Substitutions in a minibinder against a Stentor UBC domain

The target is a UBC core domain-containing protein from Stentor coeruleus: MRSRACRRLEKELVQIKRDHSSFEVIPSEDEELKWRVIFSAPEDCIYTGEKYALNFTFDDTYPVESPEVVFVGKPPVHEHVYSNGFICLSSLHSGWRPSFTVASTVLSIISMLASAKNKKKPKDDKEVVRTTKGQRSKDQSWEFHDETC

The starting binder has 72 residues: GDDDDDDDDDIEKQNPEFVFQQIFVIFNLIENGKYKAAKYLIKEVLKVFPGSKNNPELLEKLKILLKELKKQ

Computed backbone of the complex, before any changes:
Amino acid sequence: MRSRACRRLEKELVQIKRDHSSFEVIPSEDEELKWRVIFSAPEDCIYTGEKYALNFTFDDTYPVESPEVVFVGKPPVHEHVYSNGFICLSSLHSGWRPSFTVASTVLSIISMLASAKNKKKPKDDKEVVRTTKGQRSKDQSWEFHDETC
Amino acid sequence: GDDDDDDDDDIEKQNPEFVFQQIFVIFNLIENGKYKAAKYLIKEVLKVFPGSKNNPELLEKLKILLKELKKQ
Repeated sequence: MRSRACRRLEKELVQIKRDHSSFEVIPSEDEELKWRVIFSAPEDCIYTGEKYALNFTFDDTYPVESPEVVFVGKPPVHEHVYSNGFICLSSLHSGWRPSFTVASTVLSIISMLASAKNKKKPKDDKEVVRTTKGQRSKDQSWEFHDETC
Repeated sequence: GDDDDDDDDDIEKQNPEFVFQQIFVIFNLIENGKYKAAKYLIKEVLKVFPGSKNNPELLEKLKILLKELKKQ
């Protein structure tokens, strides 16, 4: 019997491949609950011409609970993106709603990048990166969220 | 927890908070002359937005914005 999370993600994958061809979605070969999503920054923004990768990690509580979403590889330099790939975006944490999807989440990240005026790291980048070394963003949900607020 | 969310896994029932947030961003992009970025976001948002089912006026406004941006 498949979990709700698995059923939801199967449906989302079909819809993304049909409707959002600008996203490259690569489900993990080993686990159905891990996806890599690759996207290009839109034109007319300070990131134009750049390509980014996100790792989505889900569990059986998805979509009631948000996925873990982090940049992998070289993250964009942005006031809400840490140099270790962690993302400070309320829709990934306290603002998550079960009606949100992988597609809407990627679009929220793209719109965050498109809105940026200049390339600056978060003011607490060194502190957050140091204190979360070797840890997942989900393992730091209370400290990461509390300390960045 | 609604049965509708469980029954349909209804991706077309996107939370209006997402759509409103994107519209705010789109307006700011237009105000700053970032027309290609705005056009891209409108097209992508229309693909996740549930057609005329929940917010036909909002859908129409997005379509009108897209038409105006094609003139830029």

The site centres on a target helix bearing Leu107, Ile110, Ser111 and Ala114, bordered by loops carrying His20, Glu43, Asp44 and Arg97 to Thr101. The binder meets it with its first two helices and adjoining loops.

All structures and binding changes here are computed, not measured in the lab. Substitutions are always in the binder, and each variant is built from and compared with the incumbent, the best design so far.

1. Is Gln14Asn+Glu44Asp likely to hurt the interaction? Yes, it is predicted to hurt badly. In the incumbent, Gln14 hydrogen-bonds to the backbone of target Ser99, while Glu44, on helix 2, hydrogen-bonds to target His20 and rests against Leu107. Shortening both side chains may put these partners out of reach, but the variant cannot be placed reliably.

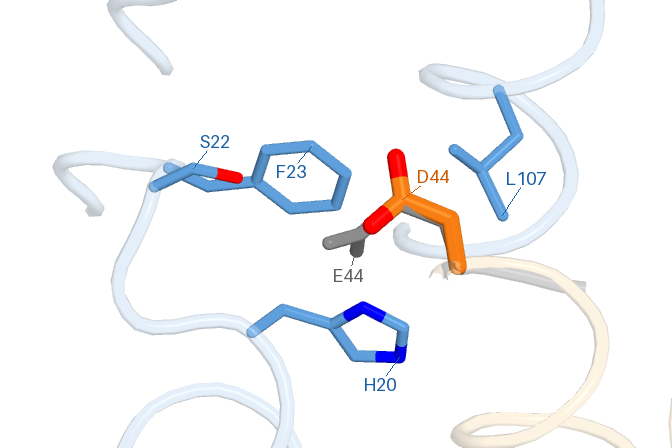
Glu44Asp overlaid on the incumbent's pose near target His20 and Leu107, with the old side chain gray, the new one orange and target residues blue. Here and below, any dashes link polar atoms that lie close in one sampled model; the text counts only contacts that most of the models share.

2. Is Pro50Lys+Lys71Ala a better binder than the incumbent? Yes, it is predicted to be better, and both substitutions carry forward. Loop residue Pro50 has no lasting contact, whereas Lys50 forms a salt bridge with target Asp19, despite the positive Arg18 nearby. Position 71, on helix 3, stays out of the interface. The bridge is a plausible cause, though neither substitution is tested alone.

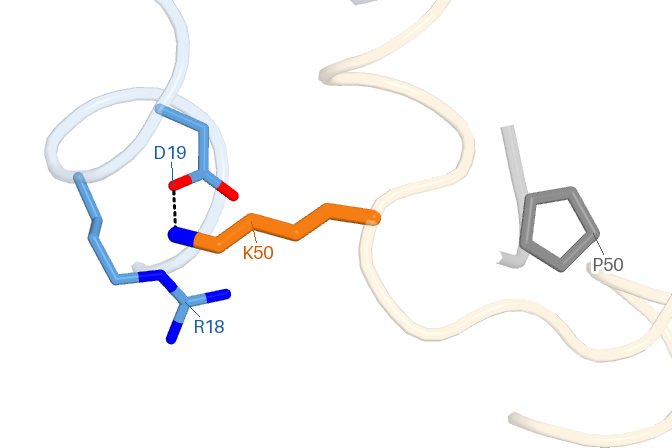
Pro50Lys near target Arg18 and Asp19, with the old binder overlaid on the new pose.

3. Does Ile11Val+Glu44Ala favour or disfavour binding? It strongly disfavours predicted binding. Val11 loses the faint contacts that loop residue Ile11 makes with target Arg8, Ser99 and Thr101. Ala44 still touches target Leu107 but cannot hydrogen-bond to His20. New contacts from binder Gln22 and Lys47 apparently fail to compensate.

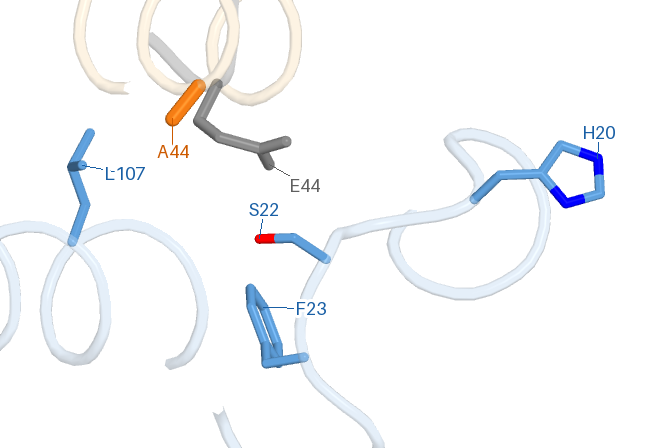
Glu44Ala beside target His20, Phe23 and Leu107.

4. Is Gln14Glu+Val48Glu a gain, a loss or a wash? A predicted gain, and it becomes the incumbent. Val48, on helix 2, only grazes the target, while Glu48 hydrogen-bonds to target His20 and Thr101, suggesting that this edge suits a polar group. Glu14 gives up a hydrogen bond to target Ser99, but binder Lys13 picks up target Gln15 and Thr101. The credit cannot be divided between the substitutions.

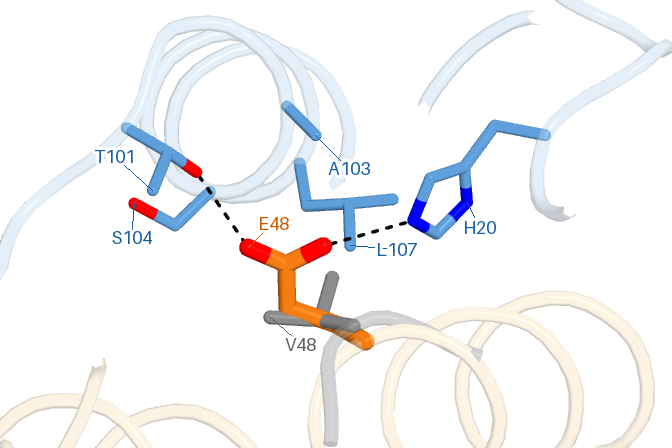
Val48Glu beside target His20, Thr101 and Leu107.

5. Is Asn15His+Leu41Ile better, worse or a tie? A predicted tie, so the incumbent stays. Loop residue Asn15 hydrogen-bonds to the backbone of target Ser99 and lies against Phe100. His15 leans on both, perhaps making up for the lost bond. On helix 2, Ile41 meets target Ser111 just as leucine does.

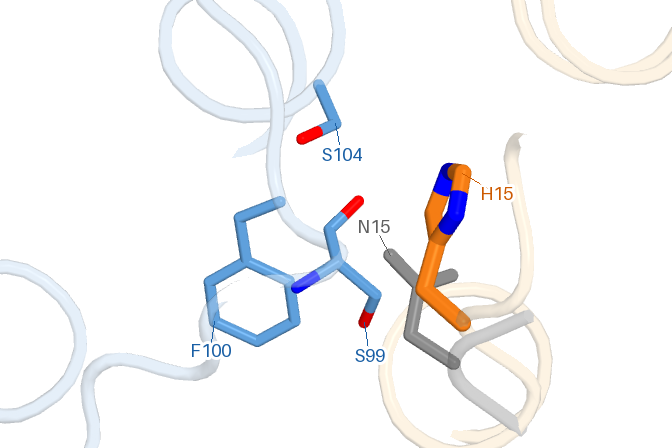
Asn15His beside target Ser99, Phe100 and Ser104.

6. Is binding up, down or flat after Tyr40His+Val45Ile? Sharply down in the prediction. On helix 2, Tyr40 hydrogen-bonds to target Ser22 and presses against Ile110, while Val45 only brushes Leu107. The variant has no dependable placement. The smaller histidine may fail to span tyrosine's partners, although crowding by Ile45 is also possible.

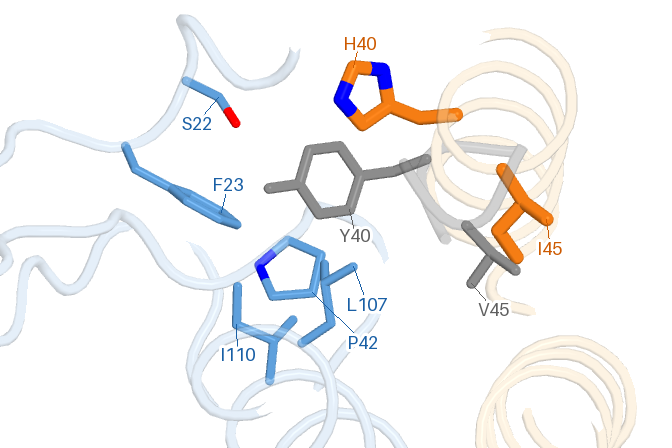
Tyr40His+Val45Ile overlaid on the incumbent's pose near target Ser22, Leu107 and Ile110.

7. Is Leu41Lys+Glu44Asp likely to weaken the interaction? Yes, the predicted loss is large. Leu41 sits against target Ser111 and Glu44 reaches His20 and Leu107, but the variant's contacts are too uncertain to read. Lysine may bury a charge where a nonpolar side chain fits, and aspartate may again fall short.

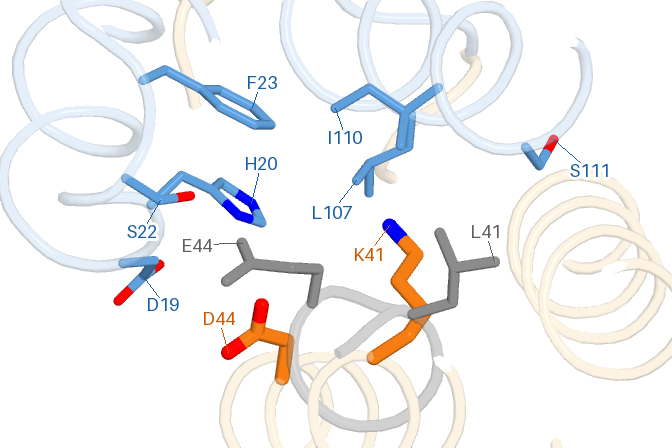
Leu41Lys+Glu44Asp overlaid on the incumbent's pose near target His20, Leu107 and Ser111.

8. Does Asp2Asn+Leu41Ile make a better binder? No, it is predicted to be on par with the incumbent. Position 2, in the acidic tail, holds no contact either way, and Ile41 keeps a nonpolar side chain against target Ser111. A new backbone hydrogen bond between binder Ala37 and target Glu43 brings no evident advantage.

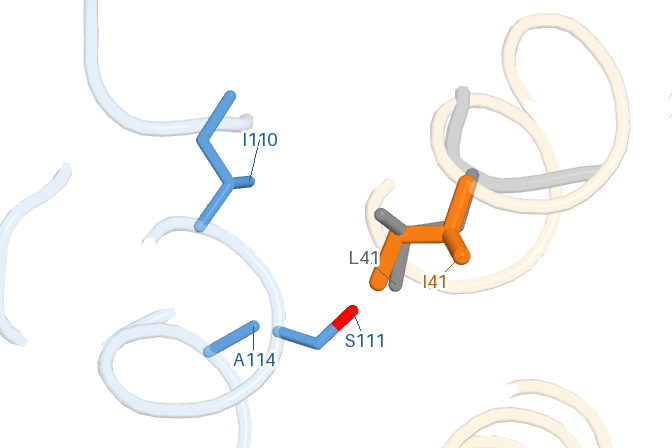
Leu41Ile beside target Ile110, Ser111 and Ala114.

9. Does Asn15Val+Leu29Met favour or disfavour binding? It is predicted to disfavour it heavily. Valine has no amide to bond with the backbone of target Ser99, and it loses Phe100 too. On helix 1, Met29 only skims target Ala114, where leucine sits snugly. Binder Tyr35 also loses its backbone bond to target Asp44, so both ends of the interface seem to loosen.

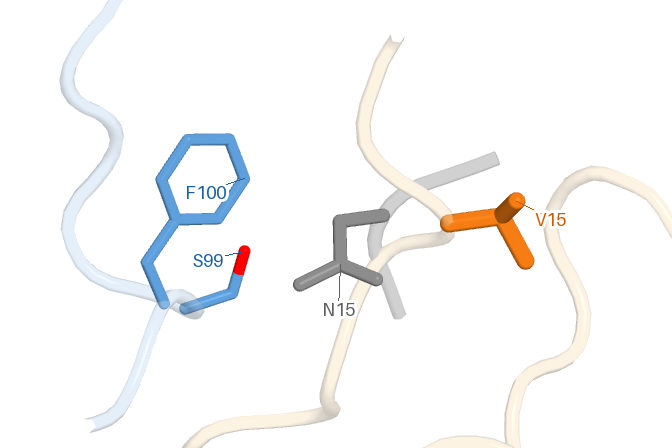
Asn15Val beside target Ser99 and Phe100.

10. Is Glu17Lys+Glu44Arg a gain, a loss or a wash? A large predicted loss. Glu17, on helix 1, forms a salt bridge with target Arg97, which lysine would be expected to repel. Arg44 brings a long, positive side chain to where glutamate meets target His20. With no trustworthy pose, either charge reversal could be responsible.

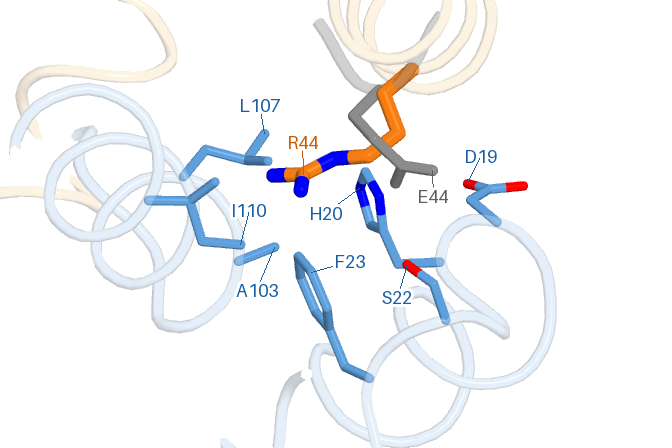
Glu44Arg overlaid on the incumbent's pose near target His20, Phe23 and Leu107.

11. Does Asp8Glu+Lys61Glu come out better, worse or tied? Tied, by computation. Glu8 adds a backbone hydrogen bond to target Lys11 where Asp8 has no stable partner, and position 61, on helix 3, remains unengaged. A bond from a probably flexible tail may be worth little.

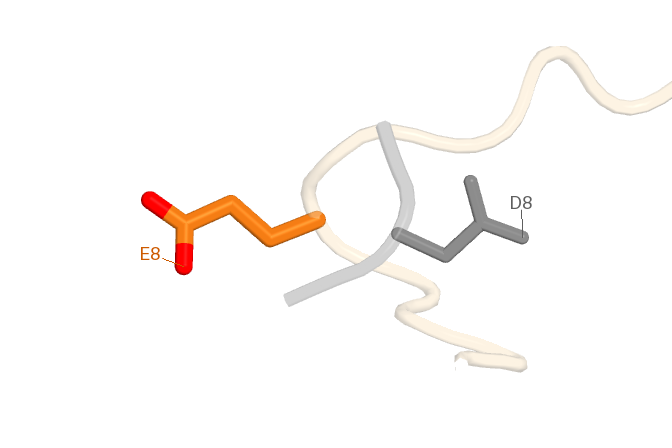
Asp8Glu, with the old binder overlaid on the new pose and no target residue near enough to draw.

12. Does binding go up, go down or stay flat with Lys13Arg+Glu44Asp? Predicted binding goes far down. In the incumbent, loop residue Lys13 engages target Gln15 and Thr101, and Glu44 bonds to His20. The variant finds no convincing pose. Every variant containing Glu44Asp fares this way, which casts suspicion on the shorter acid without clearing Arg13.

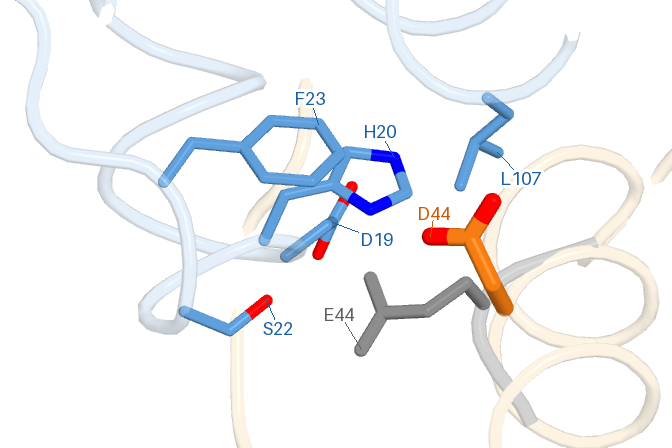
Glu44Asp overlaid on the incumbent's pose near target Asp19, His20 and Leu107.

13. Is Asp10Arg+Leu41Ile likely to hurt the interaction? No, it is expected to stay about the same. Loop position 10 has no persistent contact with either charge, and Ile41 again preserves the contact with target Ser111. Binder Lys13 slips off target Thr101 at no apparent cost.

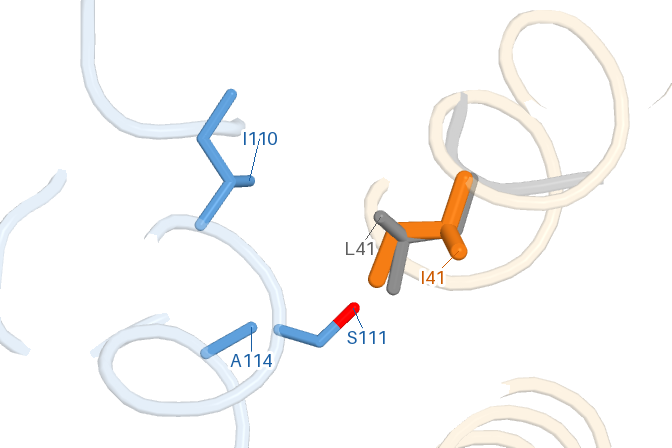
Leu41Ile near target Ile110, Ser111 and Ala114.

14. Is Leu41Ile+Glu44Met a better binder than the incumbent? No, they are modelled as on par. Met44 gives up the hydrogen bond to target His20 but nestles against Phe23, Leu107 and Ile110, while Ile41 stays on target Ser111. Broader hydrophobic contact seems to offset the lost polar one.

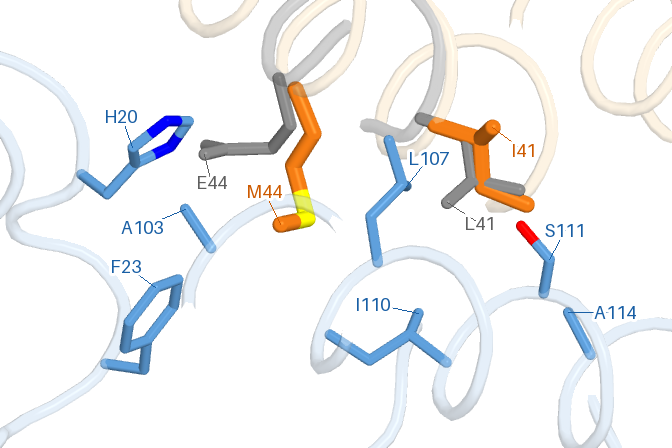
Leu41Ile+Glu44Met beside target Phe23, Leu107, Ile110 and Ser111.

15. Does Phe18Ile+Glu44His favour or disfavour binding? It greatly disfavours modelled binding. Phe18, on helix 1, covers target Ser104 and Leu107, and Glu44 also touches that leucine. The smaller, branched isoleucine may not replace the aromatic ring, but the variant's placement is unreliable, and His44 could contribute.

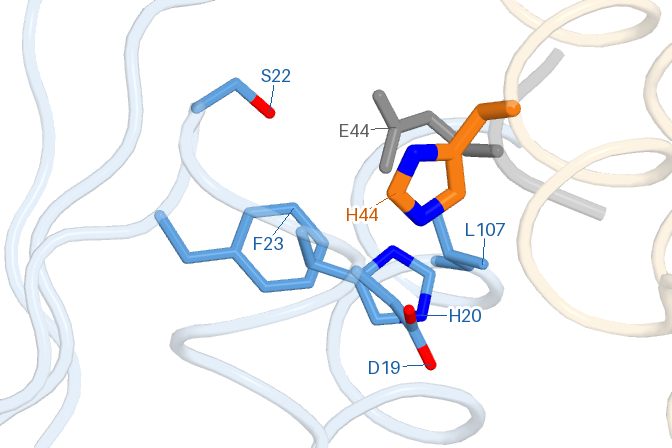
Glu44His overlaid on the incumbent's pose near target His20, Phe23 and Leu107.

16. Is Glu12Gln+Glu44Met a gain, a loss or a wash? A predicted wash. Loop position 12 only grazes the target around Ser99, whether charged or neutral. Met44 again exchanges the bond to target His20 for contact with Phe23 and Ile110 while keeping Leu107, supporting the idea of an even trade.

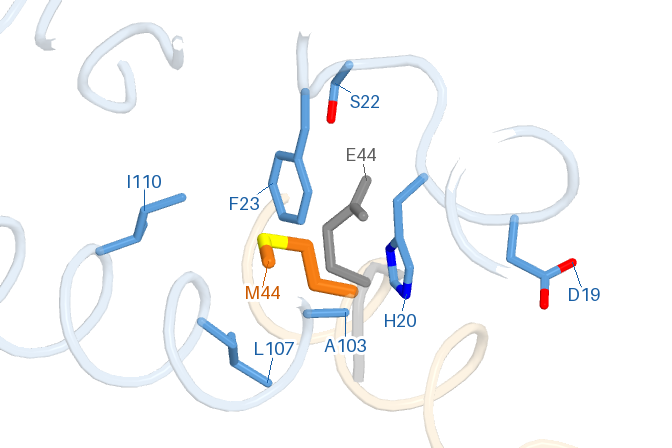
Glu44Met beside target His20, Phe23, Leu107 and Ile110.

17. Is Asn15Met+Glu44His better, worse or a tie? A computed tie. Met15 replaces asparagine's hydrogen bond with packing across target Ser99, Phe100 and Ser104. His44 keeps the bond to target His20 and the contact with Leu107, and adds Phe23. Tolerance of histidine here points to Phe18Ile as the likelier problem in variant 15, unless Met15 is compensating.

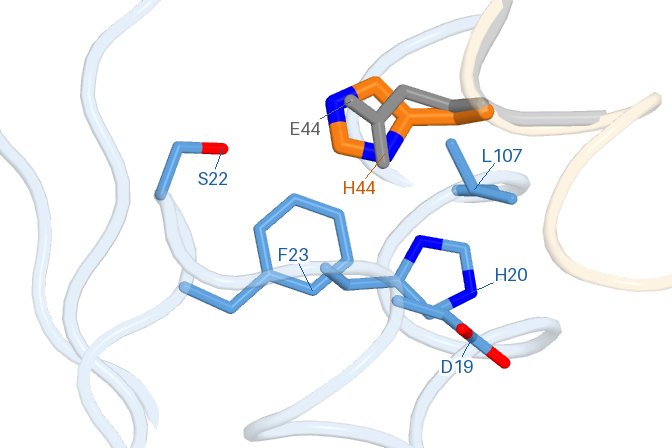
Glu44His beside target His20, Phe23 and Leu107.

The best design overall is variant 4, which carries Gln14Glu+Val48Glu+Pro50Lys+Lys71Ala. Its interface is confidently modelled, and it is predicted to bind better than the start.

Its sequence is: GDDDDDDDDDIEKENPEFVFQQIFVIFNLIENGKYKAAKYLIKEVLKEFKGSKNNPELLEKLKILLKELKAQ

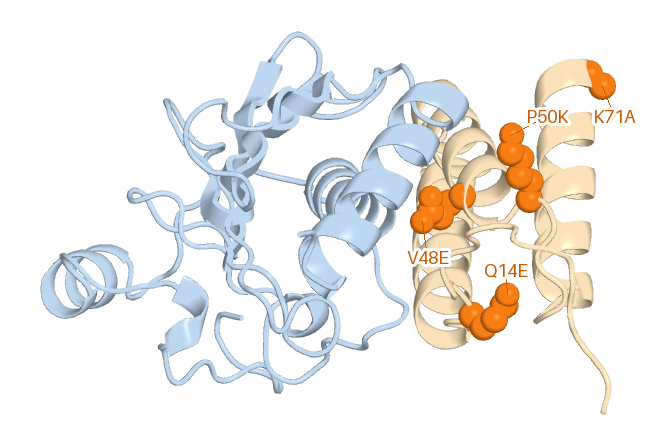
The final complex, with the target pale blue, the binder pale orange and side chains that differ from the start as orange spheres.

What does this target want from a binder? The predictions favour aromatic and nonpolar cover for its central helix, supplied by binder Phe18, Val25, Leu29, Tyr40 and either leucine or isoleucine at 41. Binder position 44 appears to need a side chain that bonds to target His20 or reaches Phe23, as glutamate, histidine or methionine can. Position 15 appears to need contact with target Ser99 and Phe100, through asparagine, histidine or methionine.

Around the rim, the favoured design pairs binder Glu17 with target Arg97, binder Lys36 with target Glu43, binder Glu48 with target His20 and Thr101, and binder Lys50 with target Asp19. Changes to the acidic tail show little predicted benefit.

Because the substitutions come in pairs, the warnings are inferences. The predictions argue most consistently against aspartate at 44. They also caution against alanine or arginine there, valine at 15, lysine at 17 or 41, and smaller replacements for the aromatic side chains at 18 and 40.